The binder, a nanobody, covered a patch of bacterial 6-carboxy-5,6,7,8-tetrahydropterin synthase made up of a helical face, neighbouring loops and short pieces of strand.

Target: MIYVTRREVFSASHRLYNERWSDEKNEEVFGKCNNLYGHGHNYVLEITVAGNIDPETGYVIDTKLLKWIIRKNIIEKVDHKHLNLDVDFMKGIIPTAENIAVAFWNQIINKIPSGKLYSIKLYETENNYFEYKG

Starting binder: EVQLVESGGGLVQAGGSLRLFCAASGFTISTYAIAWLRQAPGKRREWVALIAIDGSTYYADSVKDRFTISRDNAKNTVSLQMNSLKPEDTAIYFCARSTESLGMLWGQGTQVTVSS

Backbone model:
């Protein structure tokens, strides 16, 4: 079993807000992450495909294809965007790192043509990441 | 038996067009992502185009805006329309899908030759 990882970077802003809660409860739960105008992160995204080496090509997955799947379905939709306001697949979702990782998985799970989607790692800071494995 | 069979290759002048077909038997083609790849003489097999399960399409930079991948669910086929062909498009063209063992199922390939 071989694991192939593609790493991408993007910048996005977001606000943590539950529309069913009062302003006071949102402030209590989310604190400064509830700032009305949002705040931003420089995210790192690592997407891993697991599979067997194909004897005809020597690849698990063509890495140029993996790049374009990730860029068209995730990066081009979120880079320099407000995750609450500008990203259709985030509508109705509180954009915590955990929820963002799940949403990114759902954007590409049915587009991987060889191997299988193994994991998504999302870094909001260089010291912490959130990993989703389906 | 599960198979992919490519057809539609041939000799064409530069600037011309060809349409390749990938016929599936033993499975429903729309339940898999289907890729076209090509192998030029002395070169490695390279990805050309993909149609995903949901019908979204992806192209290598070298063929973008010249090639169009499409799927006909009624005929259980995927096709590749190749326009504005160049001598560097000369290759054996293969269609492929994944297997349950996380490998690839390939057809036998169809030769495309573009003369100047």
């Amino acid at each position: 079993m071989i694991y192939v990882t593609r790493r991408e970077v993007f910048s996005a802003s977001h606000r943590l807000y539950n529309e069913r809660w009062s302003d006071e409860k949102n402030e209590e739960v989310f604190g400064k992450c509830n700032n009305l105008y949002g705040h931003g992160h420089n995210y790192v995204l690592e997407i891993t495909v697991a599979g067997n080496i194909d004897p005809e090509t020597g690849y698990v997955i063509d890495t140029k294809l993996l790049k374009w799947i990730i860029r068209k379905n995730i990066i081009e939709k979120v880079d320099h965007k407000h995750l609450n306001l500008d990203v259709d697949f985030m509508k109705g979702i509180i954009p915590t790192a955990e929820n963002i990782a799940v949403a990114f998985w759902n954007q590409i799970i049915n587009k991987i043509p060889s191997g299988k989607l193994y994991s998504i790692k999302l870094y909001e800071t260089e010291n912490n990441y959130f990993e989703y494995k389906g | 038996e599960v198979q992919l069979v490519e057809s539609g290759g041939g000799l064409v002048q530069a600037g011309g067009s060809l349409r390749l077909f990938c016929a599936a038997s033993g499975f429903t083609i729309s339940t898999y992502a289907i890729a076209w790849l090509r192998q030029a003489p002395g070169k490695r097999r390279e990805w050309v185009a993909l149609i995903a399960i949901d019908g979204s399409t992806y192209y290598a930079d070298s063929v973008k805006d010249r090639f169009t991948i499409s799927r006909d669910n009624a005929k259980n086929t995927v096709s590749l329309q190749m326009n504005s062909l160049k001598p560097e498009d000369t290759a054996i063209y293969f269609c492929a899908r994944s297997t349950e063992s996380l490998g690839m199922l390939w057809g036998q390939g169809t030769q495309v030759t573009v003369s100047s």

All structures and effects on binding described here came from computation, with no experiment behind them. Numbering runs sequentially along each chain, without an antibody scheme. Changed residues are always the binder's, and the residues they touch are the target's.

## Round 1: positions 56 and 102

Proline went in place of Ser56, which grazed Lys111, and alanine in place of Leu102, which lay against Met1, Gly51, Gly115 and Lys116. The variant's affinity was estimated to be close to that of the starting design, which was retained. Pro56 had no lasting contact. Ala102 kept Gly115 and Lys116 and gained a backbone hydrogen bond to Asn52, perhaps offsetting the lost packing.

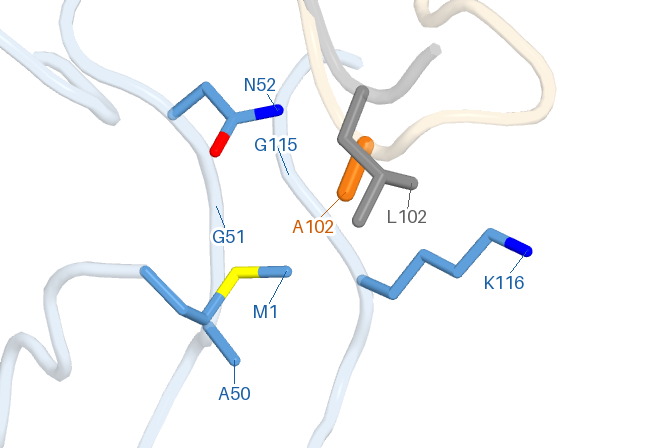
Alanine in place of Leu102 near target Met1, Gly51 and Lys116, with the old side chain gray, the new one orange and target residues blue. Throughout, dashed lines are the polar contacts of just the one model drawn; the text goes by what most predictions agree on, which may be fewer bonds.

## Round 2: positions 31, 100 and 102

Serine replaced Thr31 and aspartate replaced Glu100, neither previously a steady contact, while glycine replaced Leu102 beside Met1 and Lys116. The binder was predicted to bind as before, and the changes were dropped. Asp100 and Gly102 formed backbone hydrogen bonds with Lys116 and Gly115, respectively, possibly compensating for the missing leucine.

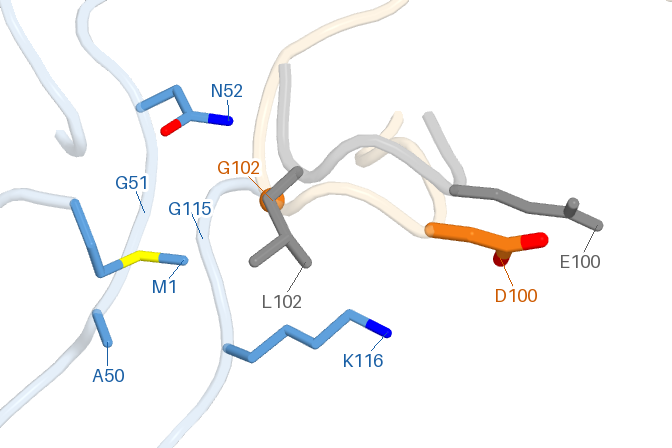
Glycine in place of Leu102 and aspartate in place of Glu100, with target Gly115 and Lys116.

## Round 3: positions 50, 56 and 58

Tryptophan went in place of Leu50, which touched Leu65, Ile69 and Pro113, and aspartate in place of Ser56, beside Lys111. Phenylalanine replaced Tyr58, which touched Ile69, Lys72 and Lys111 and hydrogen-bonded to Asn73. The variant was modelled as equivalent to the starting design and set aside. Trp50 additionally reached Trp68 and Lys111, and Asp56 formed salt bridges with Lys72 and Lys111. Phe58 shifted to Leu65 and Trp68, losing the hydrogen bond, so gains and losses may have cancelled.

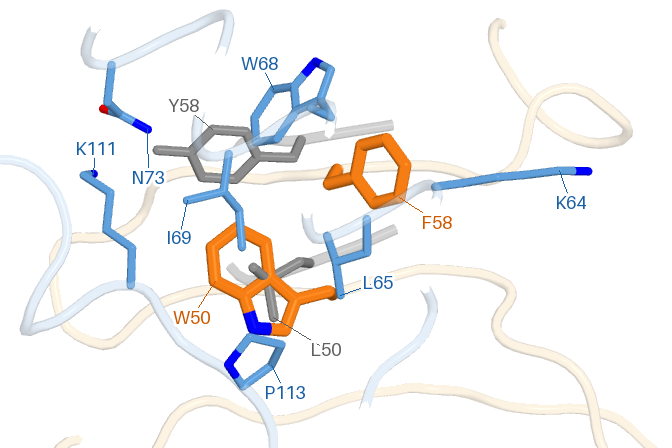
Tryptophan in place of Leu50 and phenylalanine in place of Tyr58, with target Leu65, Trp68 and Ile69.

## Round 4: position 58

Isoleucine went in place of Tyr58, the partner of Ile69, Lys72, Asn73 and Lys111. Predicted affinity rose, and this became the best design so far. Ile58 rested on Trp68, Ile69 and Lys72, while binder Ala33, Ala35 and Arg45 gained contacts. A compact hydrophobic group apparently seated the binder better, even without the bond to Asn73.

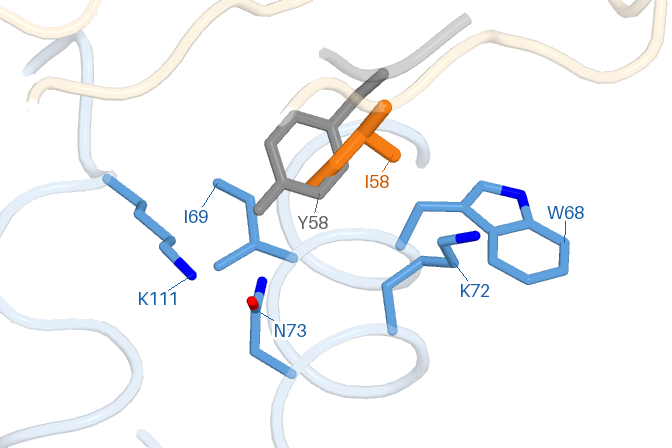
Isoleucine in place of Tyr58, with target Trp68, Ile69 and Lys72.

## Round 5: positions 33, 53 and 98

Asparagine replaced Ala33, which touched Lys111 and Pro113, and tyrosine replaced Ile53, which touched Asn110. Another tyrosine replaced Ser98, which lay on Ser114 and bonded to the Pro113 backbone. The combination was predicted to be severely detrimental and was discarded. No reliable binding arrangement emerged. Crowding around Pro113 was plausible, but no single change could be blamed.

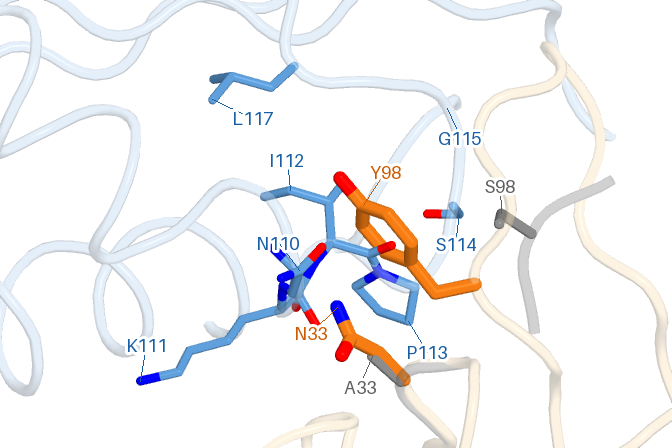
Tyrosine in place of Ser98 and asparagine in place of Ala33, laid onto the earlier pose near target Lys111, Pro113 and Ser114.

## Round 6: positions 98, 101 and 102

Alanine went in place of Ser98, beside Pro113 and Ser114. Aspartate replaced Ser101 and glycine replaced Leu102, both then making backbone hydrogen bonds with Asn52, with the leucine also touching Met1, Gly51, Gly115 and Lys116. Estimated affinity exceeded that of the best design so far, and all three were kept. The backbone bonds survived, the leucine's packing disappeared, and Ala98 added packing against Pro113. Its methyl group may have suited the proline ring, though its contribution was not isolated.

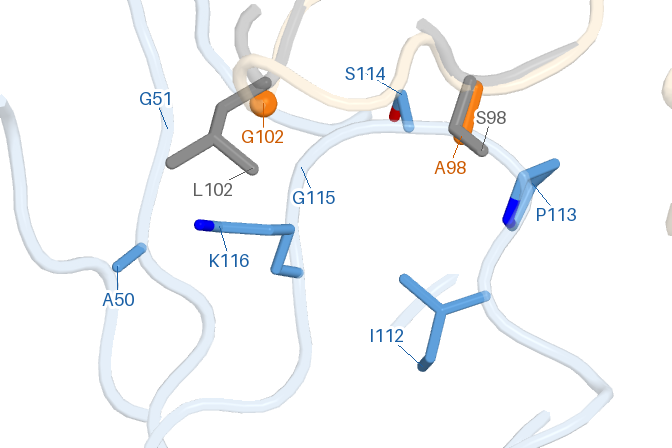
Glycine in place of Leu102 and alanine in place of Ser98, with target Pro113, Ser114 and Gly115.

## Round 7: position 52

Glycine went in place of Ala52, which pressed against Lys111. The binder was now predicted to bind more readily, and the glycine stayed. Gly52 itself hardly met the target, but binder Ile53 gained a backbone hydrogen bond to Asn110, and binder Ser56 bonded to Lys111. Removing the methyl probably let the loop settle closer.

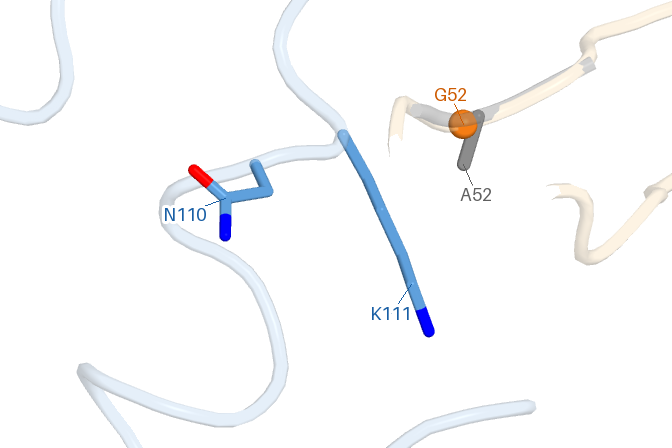
Glycine in place of Ala52, with target Asn110 and Lys111.

## Round 8: positions 50, 54 and 58

Tyrosine replaced Leu50, on Leu65, Ile69 and Pro113; arginine replaced Asp54, salt-bridged to Lys111; and aspartate replaced Ile58, on Trp68, Ile69 and Lys72. The variant was modelled as a badly compromised binder and rejected. It could not be placed with confidence. A positive charge facing lysine and a carboxylate on a hydrophobic surface were both plausible causes.

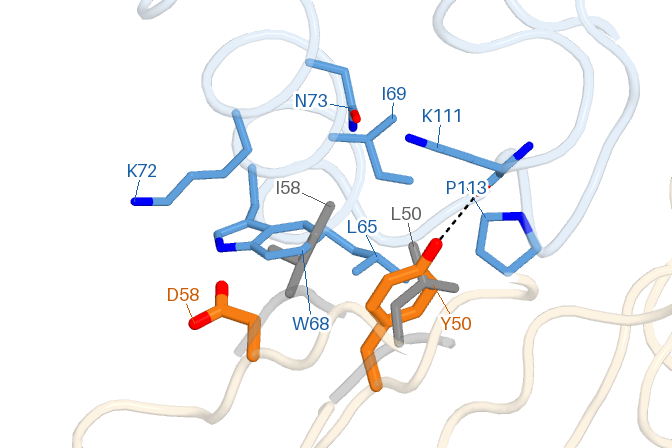
Tyrosine in place of Leu50 and aspartate in place of Ile58, with target Leu65, Trp68 and Ile69.

## Round 9: position 104

Leucine went in place of Met104, which touched the target's Asp54, Tyr59 and Ser114. Predicted affinity fell sharply, so methionine remained. Leu104 held only Ser114, suggesting that its forked tip fitted this site poorly.

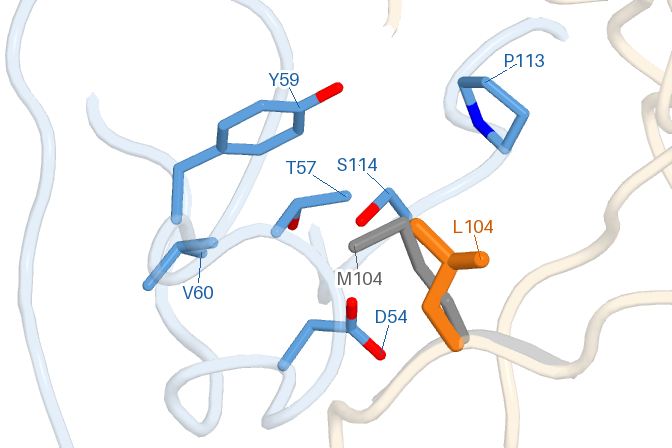
Leucine in place of Met104, with target Asp54, Tyr59 and Ser114.

## Round 10: position 53

Arginine went in place of Ile53, which packed against Asn110 and bonded to its backbone. The change was predicted to be neutral and was not adopted. Arg53 preserved those contacts and added a hydrogen bond to Asn110, while binder Arg44 lost target Tyr59. The extra bond apparently brought little net benefit.

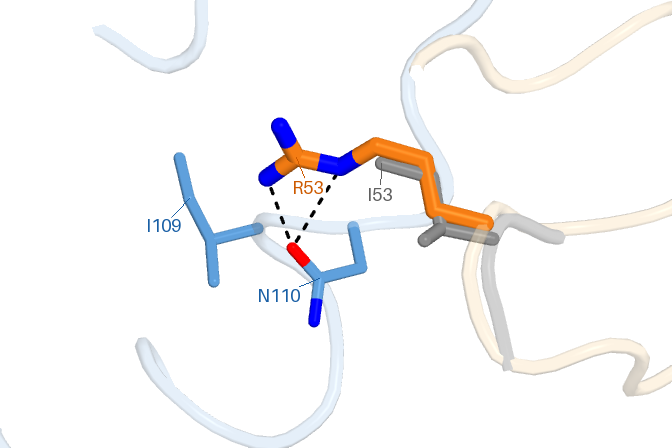
Arginine in place of Ile53, with target Ile109 and Asn110.

## Round 11: positions 53, 102 and 103

Arginine again replaced Ile53 beside Asn110. Serine replaced Gly102, backbone-bonded to Asn52, and alanine replaced Gly103, which brushed Ser114 and Gly115. Estimated affinity was far below that of the best design so far, which stood. Arg53 additionally bonded to the Ile109 backbone, but Ser102 lost Asn52, touching Gly115 instead, and Ala103 made no lasting contact. Since arginine alone had been neutral, replacing one or both glycines probably disturbed the loop.

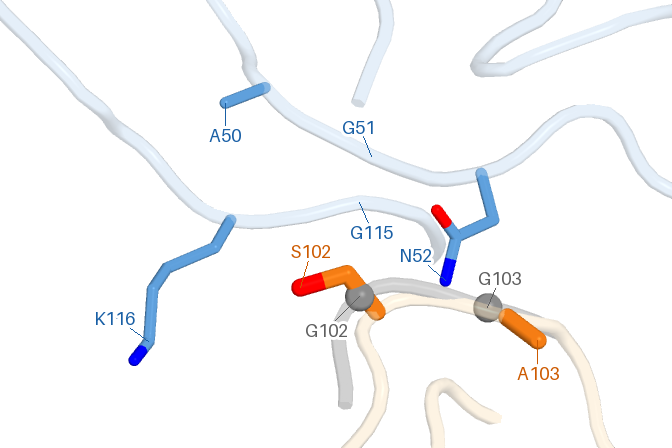
Serine in place of Gly102 and alanine in place of Gly103, with target Asn52 and Gly115.

## Round 12: positions 102 and 104

Tyrosine went in place of Gly102, bonded to Asn52, and isoleucine in place of Met104, on target Asp54, Tyr59 and Ser114. The binder was predicted to bind more readily, and both were carried forward. Tyr102 kept the backbone bond and spread across Met1, Ala50, Gly51 and Lys116. Ile104 lost Tyr59 but, unlike leucine, retained target Asp54. The ring's broad packing may have helped, although neither change was tested alone.

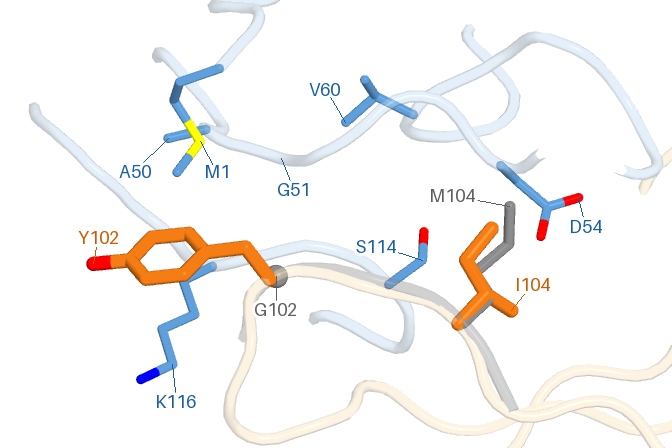
Tyrosine in place of Gly102 and isoleucine in place of Met104, with target Met1, Ala50, Asp54 and Ser114.

## Round 13: position 50

Isoleucine went in place of Leu50, which touched Leu65, Ile69 and Pro113. The variant was modelled as a much poorer binder, so leucine stayed. Ile50 missed Ile69, binder Ile58 lost Trp68, and binder Arg45 lost its salt bridge to Glu56. Branching nearer the backbone probably shortened the side chain's reach and unsettled the surrounding interface.

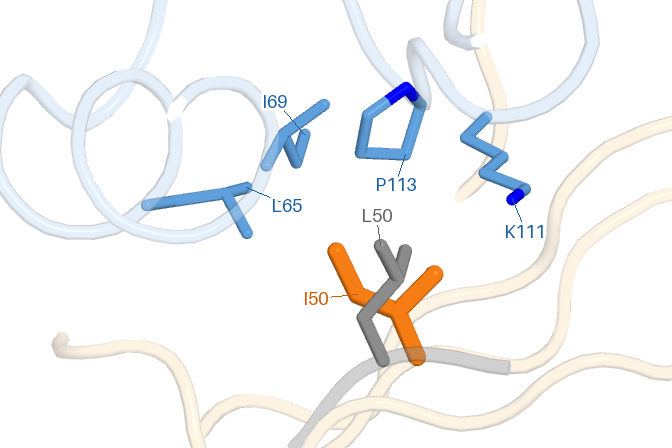
Isoleucine in place of Leu50, with target Leu65, Ile69 and Pro113.

## Round 14: position 99

Asparagine went in place of Thr99, which only skimmed Lys116. Predicted affinity held steady, and threonine was retained. Asn99 found no lasting partner, consistent with a peripheral position.

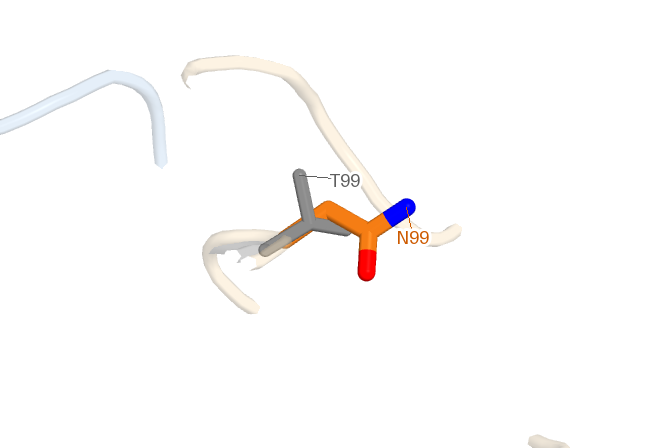
Asparagine in place of Thr99, with no target residue near enough to draw.

## Round 15: positions 33, 54 and 102

Aspartate replaced Ala33, on Lys111 and Pro113; tyrosine replaced Asp54, paired with Lys111; and leucine replaced Tyr102, on Met1, Ala50, Gly51 and Lys116. The set was predicted to be strongly detrimental and was dropped. No dependable complex emerged. Leucine had been accommodated at 102 earlier, casting more suspicion on the lost salt bridge or the charge beside Pro113.

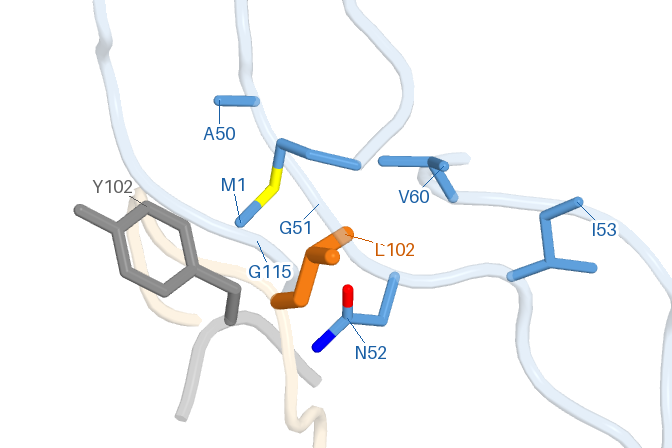
Leucine in place of Tyr102, laid onto the earlier pose near target Met1, Ala50 and Gly51.

## Round 16: positions 50, 54 and 58

Tryptophans went in place of Leu50 and Ile58, which together covered Leu65, Trp68, Ile69, Lys72 and Pro113, and tyrosine in place of Asp54, paired with Lys111. Estimated affinity was far lower than that of the best design so far, and the variant was rejected. Its placement was unresolved. Trp50 had been accommodated in round 3, so the lost salt bridge or the combined bulk seemed likelier causes.

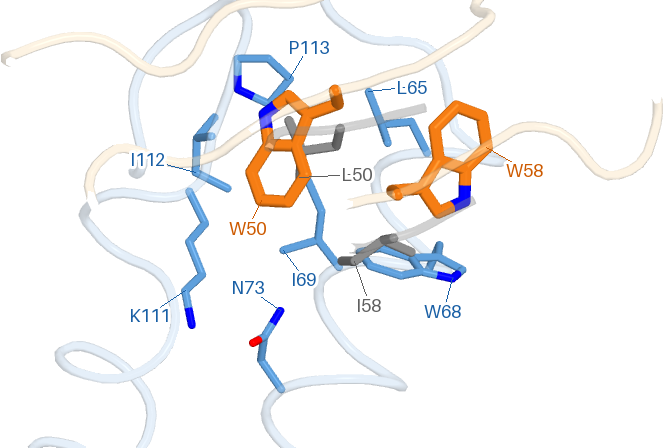
Tryptophan in place of both Leu50 and Ile58, with target Leu65, Trp68, Ile69 and Pro113.

## What the predictions favored

The best design overall came from round 12 and carried Gly52, Ile58, Ala98, Asp101, Tyr102 and Ile104. Its interface was modelled with confidence, and its predicted binding was far better than the starting design's.

Final binder: EVQLVESGGGLVQAGGSLRLFCAASGFTISTYAIAWLRQAPGKRREWVALIGIDGSTIYADSVKDRFTISRDNAKNTVSLQMNSLKPEDTAIYFCARATEDYGILWGQGTQVTVSS

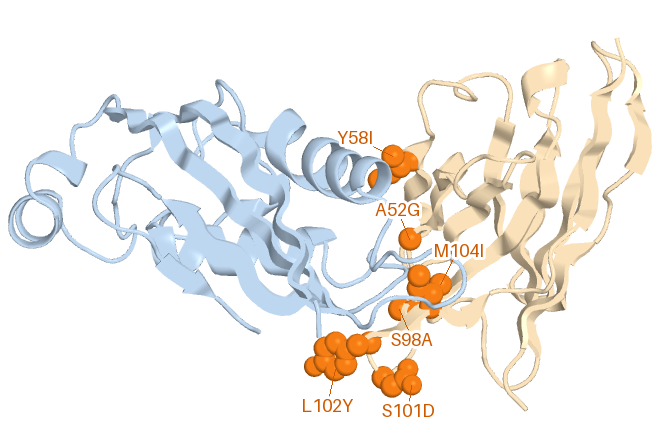
The final complex, with the target pale blue, the binder pale orange and side chains differing from the start as orange spheres.

The predictions favored shape-matched hydrophobic groups over the target's Leu65, Trp68, Ile69 and Pro113: binder Leu50 and Ile58, alongside Trp47, with small alanines at 33 and 98. Beside target Asn110 and Lys111, they favored glycine at binder position 52 and aspartate at 54. The binder's Arg45 and Trp106 held the target's Glu56 and Asp54, respectively, though neither was varied.

The binder's CDR3 loop fared best with its backbone bonded to target Asn52, Pro113, Gly115 and Lys116, and with Tyr102, Gly103 and Ile104 together. Binder positions 53 and 99 tolerated the polar replacements tried singly.

The clearest changes to avoid were isoleucine at 50 and leucine at 104, each predicted to be very costly alone. Removing binder Asp54, enlarging Ala33 or Gly103, and putting tyrosine at 98 or aspartate or tryptophan at 58 also accompanied large predicted losses, but only in combination with other changes.